User: The target is a PIN domain-containing protein.

Target sequence: MIVIDSGPLVAAVNLRDRYHEPCARLLRSHSGPLLVPTTVVTEVCRLIERRQRSKAEAAFLTSFRAGLALADVTAEDLDRMSELVEVYADLPLGAVDASVIALAERLGLVPADE

Starting minibinder: MSEFEKFLEKLSPEERTVAELIRRKGPGLYFLAFIIVTLGDEEDGESLAEAIAEAAKEGAGSDEEEAYEIAKKYLDKFIKKRLKKREKKKQ

Predicted starting complex, target first:
């Protein structure tokens, strides 16, 4: 089980111009559930909307019946995210990236930054 | 019901077994196939159907682990072919 950030998902949906072999390799090679935080869902949808690709957005949302699994972000995750964005303010670490880290920590998963 | 789900319902029992195996063991492969066919053209749907049919034929009689490795091989080829098609059109 791994927690997926927006990069691989956006790459997959943008097959025409931005499909990257490393992202495809990650998705093709992993055995087991692909866990997507609700924060990442919203971010991917916003990025698709900026390109005015309503069909692609609908397909992405439907993909939660076709291989993707949803994970809720909890209040405890938000507390941890608050710490992470302050600790890594110099990067900066965004809230969506922080939610991936916090959820991976809570679920006992390897951090997804590799 | 999505068009991809309707497509899957037209598969033979053996082909449907392969699709369900991919869904359980390689949800990333399943997601990519879903996205490619849903956002692609008729050729993408035909290519996926061919990949599933070949996987079902070669994997007949195999245990689940072997059948999945066979299915993964054919879906990897399908996805890579799609990438090469997109690169050529961008030229």
């Amino acid at each position: 089980m791994i927690v997926i950030d927006s990069g691989p998902l956006v790459a997959a949906v943008n097959l025409r111009d931005r499909y990257h072999e490393p992202c495809a390799r990650l998705l093709r090679s992993h055995s087991g559930p692909l866990l997507v935080p609700t924060t990442v869902v919203t971010e991917v949808c916003r990025l698709i909307e900026r390109r005015q690709r309503s069909k692609a957005e609908a397909a992405f949302l439907t993909s939660f019946r076709a291989g993707l699994a949803l994970a809720d972000v909890t209040a405890e995750d938000l507390d941890r995210m608050s710490e992470l964005v302050e600790v890594y303010a110099d990067l900066p670490l965004g809230a969506v990236d922080a939610s991936v880290i916090a959820l991976a920590e809570r679920l006992g998963l390897v951090p997804a930054d590799e | 019901m999505s068009e991809f789900e309707k497509f899957l319902e037209k598969l033979s029992p053996e082909e449907r077994t392969v699709a369900e195996l991919i869904r359980r063991k390689g949800p990333g492969l399943y997601f990519l196939a879903f996205i490619i066919v849903t956002l692609g053209d008729e050729e993408d749907g035909e290519s996926l159907a061919e990949a599933i049919a070949e996987a079902a034929k070669e994997g007949a009689g195999s245990d689940e682990e072997e059948a999945y490795e066979i299915a993964k091989k054919y879906l990897d080829k399908f996805i890579k072919k799609r990438l090469k098609k997109r690169e050529k059109k961008k030229q």

Every structure and binding outcome here comes from prediction, not measurement. Is binding tighter or looser after the binder substitutions Lys25 to Arg and Phe34 to His?

Reply: Tighter, in the prediction. Phe34 rests against target Ala59, Thr62, Ser63 and Ala66. His34 occupies the same patch and adds hydrogen bonds to both hydroxyl-bearing residues and the Ala59 backbone, while position 25 loses its backbone hydrogen bond to target Ser31. A polar ring plausibly suits this patch, though neither substitution is tested alone. Both enter the parent sequence.

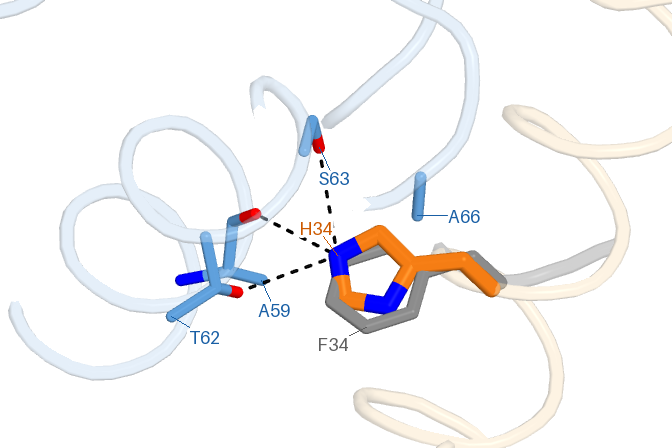
Phe34 to His, with the old side chain gray, the new one orange, and target Ala59, Thr62, Ser63 and Ala66 blue. Only one of the repeated predictions is pictured each time, with dashes for its possible hydrogen bonds; only those that persist from model to model count as bonds in the text.

User: Should Arg25 to Leu with Gly28 to Trp be avoided?

Reply: Yes, predicted binding drops sharply. Binder Arg25 only grazes target Ser31, and Gly28 lies beside target Leu27, Arg28 and Leu34. Tryptophan may not fit where glycine does, but the variant yields no reliable pose to confirm that.

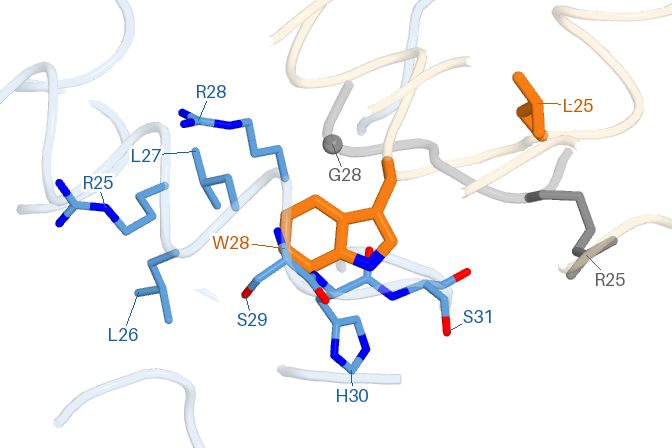
Gly28 to Trp and Arg25 to Leu, overlaid on the parent pose near target Leu27, Arg28 and Ser31.

User: Classify binding after Phe31 to Tyr as increased, decreased or unchanged.

Reply: Greatly decreased, as modelled. Phe31, in binder helix 3, nestles among target Ala12, Leu27, Ser63 and Leu68. Tyrosine keeps these neighbours and hydrogen-bonds to the target Leu9 backbone, but loses the backbone bond to target Ala66, and binder His34 loses its bond to Ser63. This largely hydrophobic pocket probably accommodates the extra hydroxyl poorly.

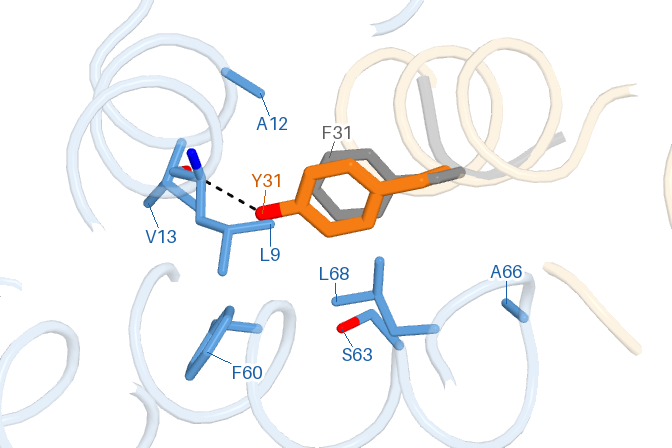
Phe31 to Tyr among target Leu9, Ala12, Phe60, Ser63, Ala66 and Leu68.

User: What would you anticipate from Ser47 to Ala?

Reply: Essentially no change in predicted binding. Neither residue makes a lasting target contact from this site in helix 4, so removing the hydroxyl probably matters little. The parent sequence keeps Ser47.

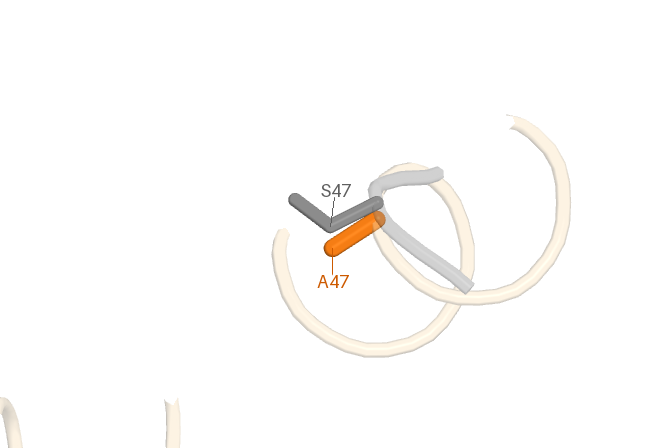
Ser47 to Ala, with no target residue close enough to draw.

User: Hypothetically, would Lys72 to Arg make binding worse or better?

Reply: Neither, by prediction. Lys72 in helix 5 only brushes target Arg28, and arginine keeps the charge without finding a steady partner. Lys72 stays.

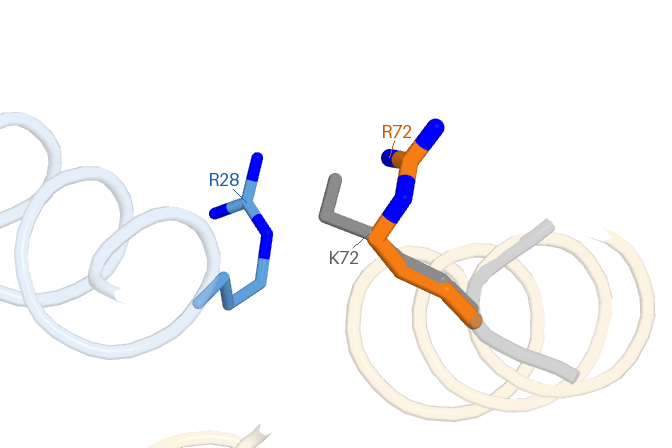
Lys72 to Arg near target Arg28.

User: Can I order Arg86 to Tyr without worrying about losing binding?

Reply: Yes, binding is expected to improve. Arg86 in helix 5 puts a positive charge near target Arg16, whereas tyrosine is neutral and leans against target Leu15. Less repulsion and a new hydrophobic contact probably both help, even though binder Lys89 now approaches Arg16. Tyr86 joins the parent sequence.

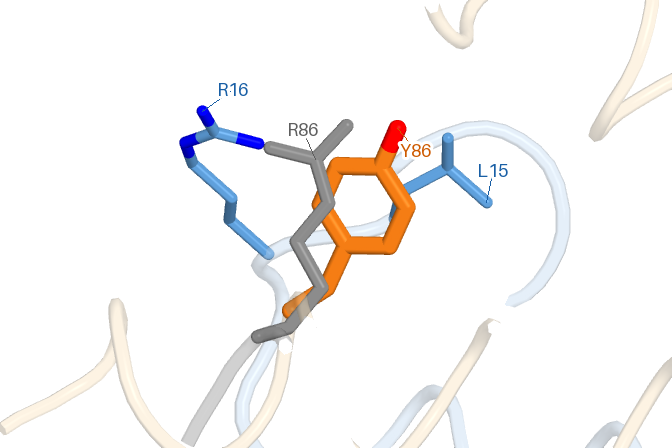
Arg86 to Tyr beside target Leu15 and Arg16.

User: Tighter or looser after Leu39 to Glu?

Reply: Looser, as computed. Leu39 in helix 3 touches target Val13, Leu15, Lys55, Ala56 and Ala59. Glutamate hydrogen-bonds to the Leu15 backbone but keeps only Leu15 and Ala56 as partners. That bond seems not to repay placing a charge on a mostly nonpolar surface.

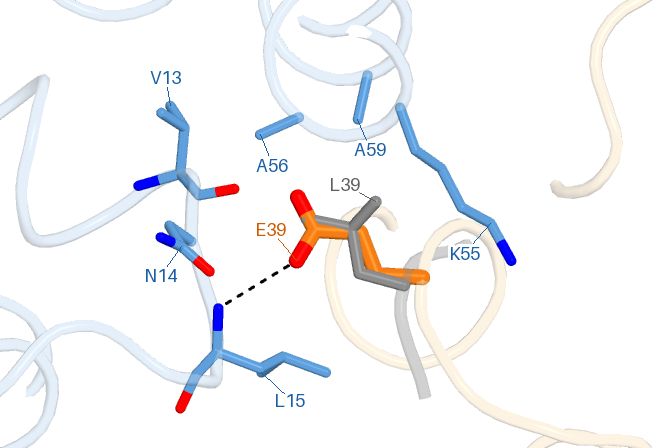
Leu39 to Glu with target Val13, Leu15, Lys55, Ala56 and Ala59.

User: Should I avoid Gly28 to Met with Ile79 to Asp?

Reply: Yes, modelled binding falls steeply. In the parent sequence, Gly28 skims target Leu27 and Leu34, and Ile79 lies against target Arg28. Methionine may crowd the first site and aspartate may sacrifice packing at the second, but no dependable complex emerges to show either.

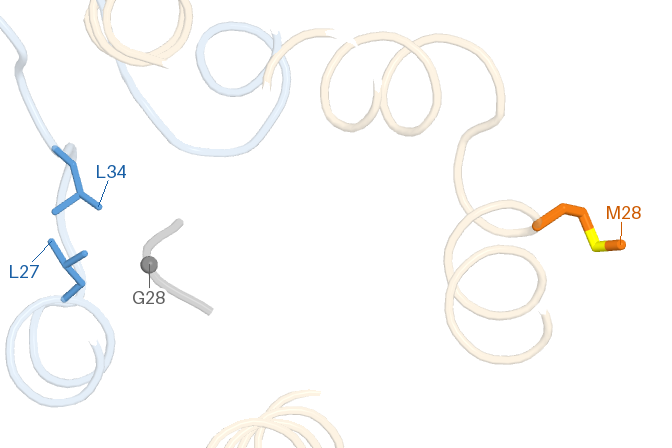
Gly28 to Met, overlaid on the parent pose beside target Leu27 and Leu34.

User: Is binding increased, decreased or unchanged by Thr38 to Arg with Lys90 to Pro?

Reply: Decreased, in the prediction. Arg38 preserves threonine's contacts with target Lys55 and Ala59 and adds a hydrogen bond to target Thr62. Near the binder's end, Pro90 gives up lysine's contacts with the target loop of Arg16, Asp17 and Arg18. The cost could come from either substitution.

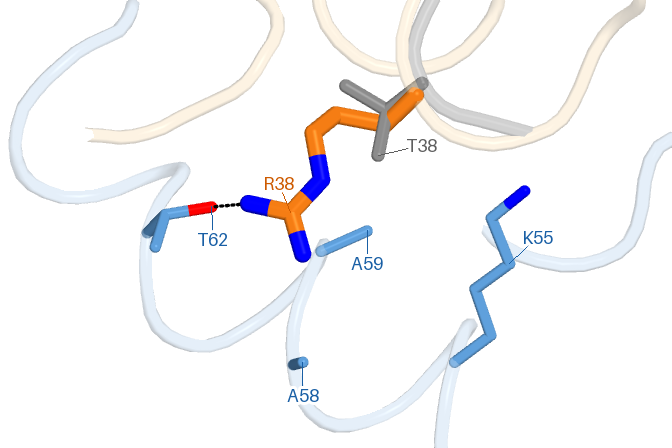
Thr38 to Arg near target Lys55, Ala58, Ala59 and Thr62.

User: What outcome would you expect from Pro27 to Lys, Gly28 to Lys and Leu48 to Val?

Reply: A large predicted decline, with no trustworthy binding pose. Pro27 meets target Gly67, Gly28 sits near target Leu27 and Leu34, and Leu48 has no steady target contact. Two long, charged side chains may disrupt the close approach of helix 3, although Val48 could also contribute.

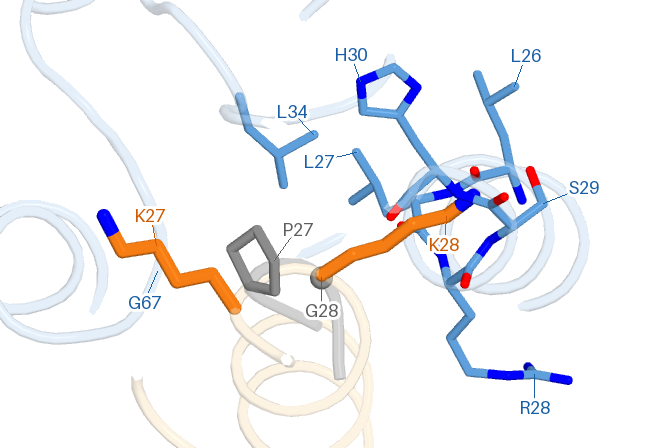
Pro27 to Lys and Gly28 to Lys, overlaid on the parent pose near target Leu27, Arg28, Leu34 and Gly67.

User: Would Ile79 to Val with Lys90 to Arg make this a worse or better binder?

Reply: Neither better nor worse, as modelled. Val79 still touches target Arg28, and Arg90 retains the contacts with target Arg16 through Arg18, including a hydrogen bond to the Asp17 backbone. These conservative substitutions appear to do the same jobs, and neither is carried forward.

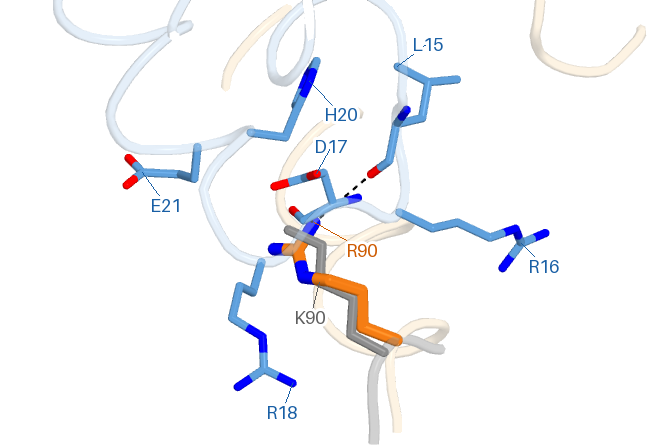
Lys90 to Arg beside target Arg16, Asp17 and Arg18.

User: Can I safely order His34 to Gln, Lys72 to Glu and Asp76 to Thr together?

Reply: No, predicted binding drops a long way. Gln34 keeps hydrogen bonds to target Ala59 and Thr62 but not Ser63, Thr76 loses aspartate's salt bridge to target Arg28, and position 72 has no steady contact either way. Binder Phe31 also loses its backbone bond to target Ala66. These losses probably add up, but their shares are unknown.

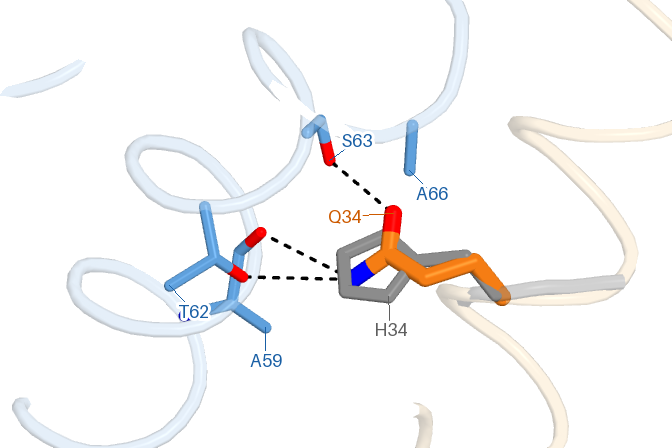
His34 to Gln with target Ala59, Thr62, Ser63 and Ala66.

User: Tighter or looser after Leu29 to Glu and Ile35 to Trp?

Reply: Much looser, by prediction. Glu29 stays against target Arg28 and gains a salt bridge. Where Ile35 touches target Val13, tryptophan also bonds to its backbone and reaches target Ala56, Ala59 and Phe60. These gains do not explain the decline, though the bulky ring may disturb binder Phe31, which loses contact with target Ala12.

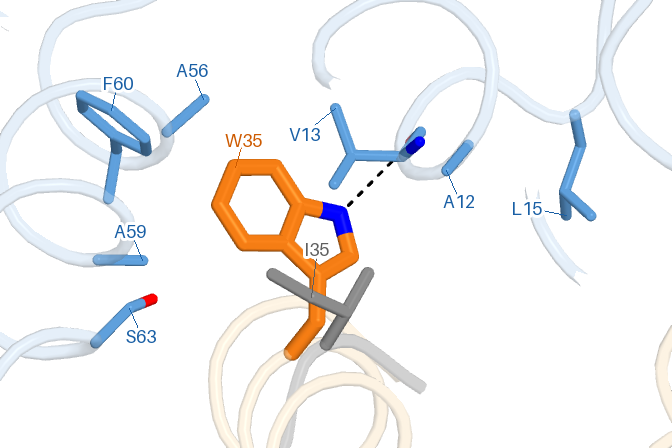
Ile35 to Trp among target Ala12, Val13, Ala56, Ala59 and Phe60.

User: Should Ser2 to Pro with Phe31 to Ser be avoided?

Reply: Yes, computed binding is far weaker. Pro2 loses serine's contact with target Thr62. Ser31 touches only target Leu68, giving up Ala12, Leu27, Ser63 and the backbone bond to Ala66. Emptying that pocket is the likelier cause, though the pair is not separated.

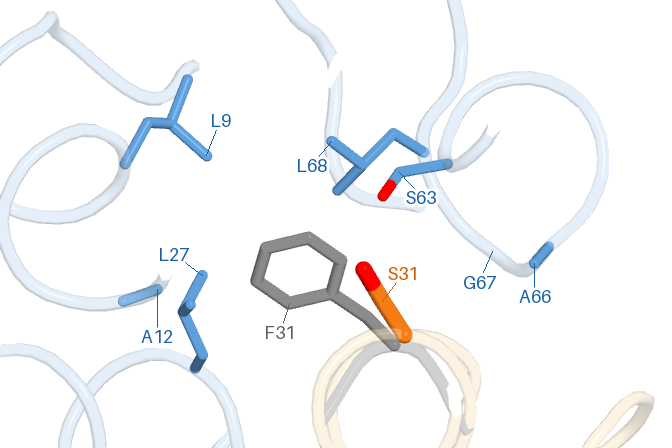
Phe31 to Ser among target Ala12, Leu27, Ser63, Ala66 and Leu68.

User: How would you classify binding after His34 to Val?

Reply: Strongly decreased in the prediction, which finds no convincing pose. Valine's side chain cannot make histidine's hydrogen bonds to target Ala59, Thr62 and Ser63. The original phenylalanine docks without them, however, so valine's short reach and poorer fit to a helix may also matter.

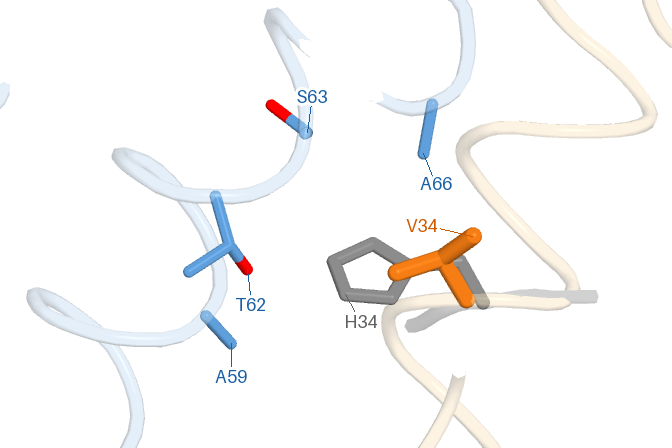
His34 to Val with target Ala59, Thr62, Ser63 and Ala66.

User: If you tried Arg25 to Met with Lys90 to Val, what would you anticipate?

Reply: A decline in modelled binding. Position 25 remains only lightly in touch with target Ser31, while Val90 loses lysine's contacts with target Arg16 through Arg18. That is the clearest structural difference, but it is not established as the cause.

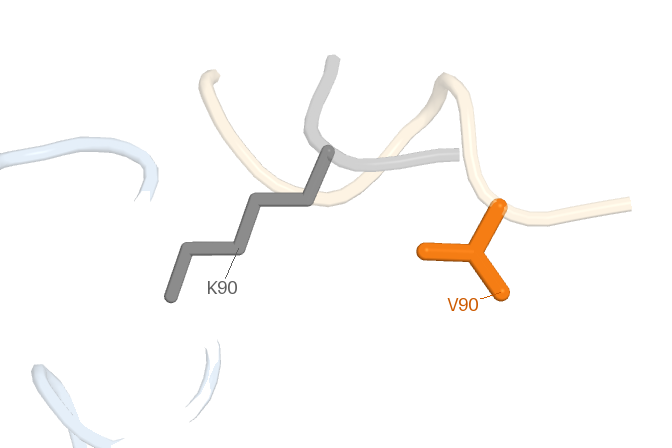
Lys90 to Val, with the old binder overlaid on the new pose and no target residue close enough to draw.

User: Would Gly26 to Asn, Leu83 to Asp and Lys90 to Arg make binding worse or better?

Reply: Better, as predicted. Asn26, in the loop before helix 3, hydrogen-bonds to the target Arg28 backbone, where glycine has no steady contact. Asp83 trades leucine's contact with target His20 for a place near the like-charged target Glu21, and Arg90 now only grazes target Arg16 through Arg18. The new hydrogen bond is a plausible benefit, but no variant isolates it. All three enter the parent sequence.

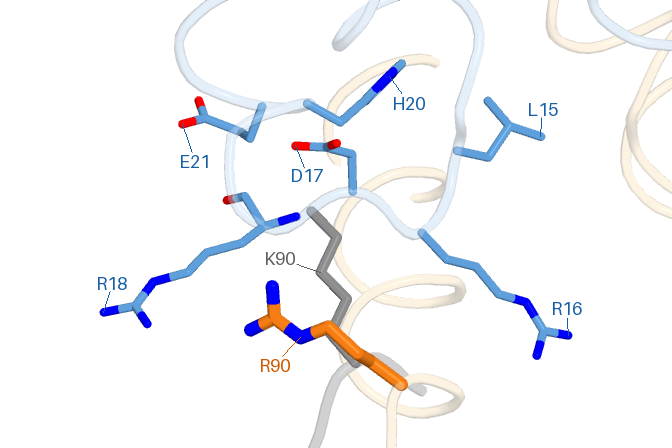
Lys90 to Arg with target Arg16, Asp17, Arg18, His20 and Glu21.

User: Can I order Tyr30 to Gln with Leu39 to Trp without risking binding?

Reply: No, a large drop is predicted. Gln30 keeps tyrosine's contact with target Ala66 and adds a hydrogen bond to the target Gly67 backbone. Trp39 keeps target Ala56 but leaves Lys55 and Ala59 for Asn14 and Leu15. Tryptophan may be too large for leucine's site, or losing the tyrosine ring may hurt.

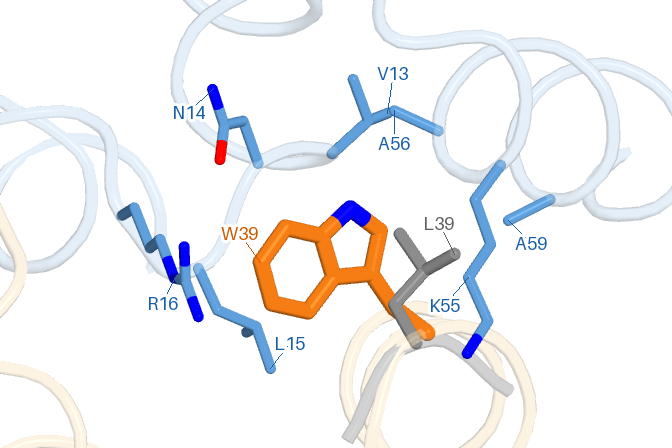
Leu39 to Trp near target Asn14, Leu15, Lys55, Ala56 and Ala59.

User: Which design is best overall, and what does this target want?

Reply: The best design carries Lys25 to Arg, Gly26 to Asn, Phe34 to His, Leu83 to Asp, Arg86 to Tyr and Lys90 to Arg. It is predicted to bind far better than the start, with a confidently modelled interface.

Final sequence: MSEFEKFLEKLSPEERTVAELIRRRNPGLYFLAHIIVTLGDEEDGESLAEAIAEAAKEGAGSDEEEAYEIAKKYLDKFIKKRDKKYEKKRQ

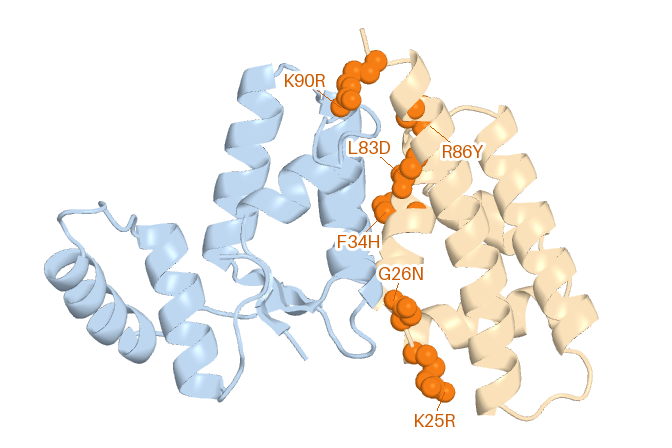
The final complex, with the target pale blue, the binder pale orange and side chains that differ from the start as orange spheres.

The predictions favor an interface carried by binder helix 3. Phe31 fills the pocket around target Leu9, Ala12, Leu27 and Leu68, His34 offers a polar ring to target Thr62 and Ser63, and the medium-sized hydrophobic Ile35 and Leu39 cover target Val13, Ala56 and Ala59. Around that core, they favor binder Asn26 and acidic Asp76 engaging target Arg28, and neutral Tyr86 against target Leu15.

In the binder, they disfavor tyrosine at 31, valine at 34, glutamate at 39 and arginine at 86. Less certainly, because the evidence comes from combined substitutions, they also argue against large side chains at 28, serine at 31, tryptophan at 35 or 39, and removing the acid at 76.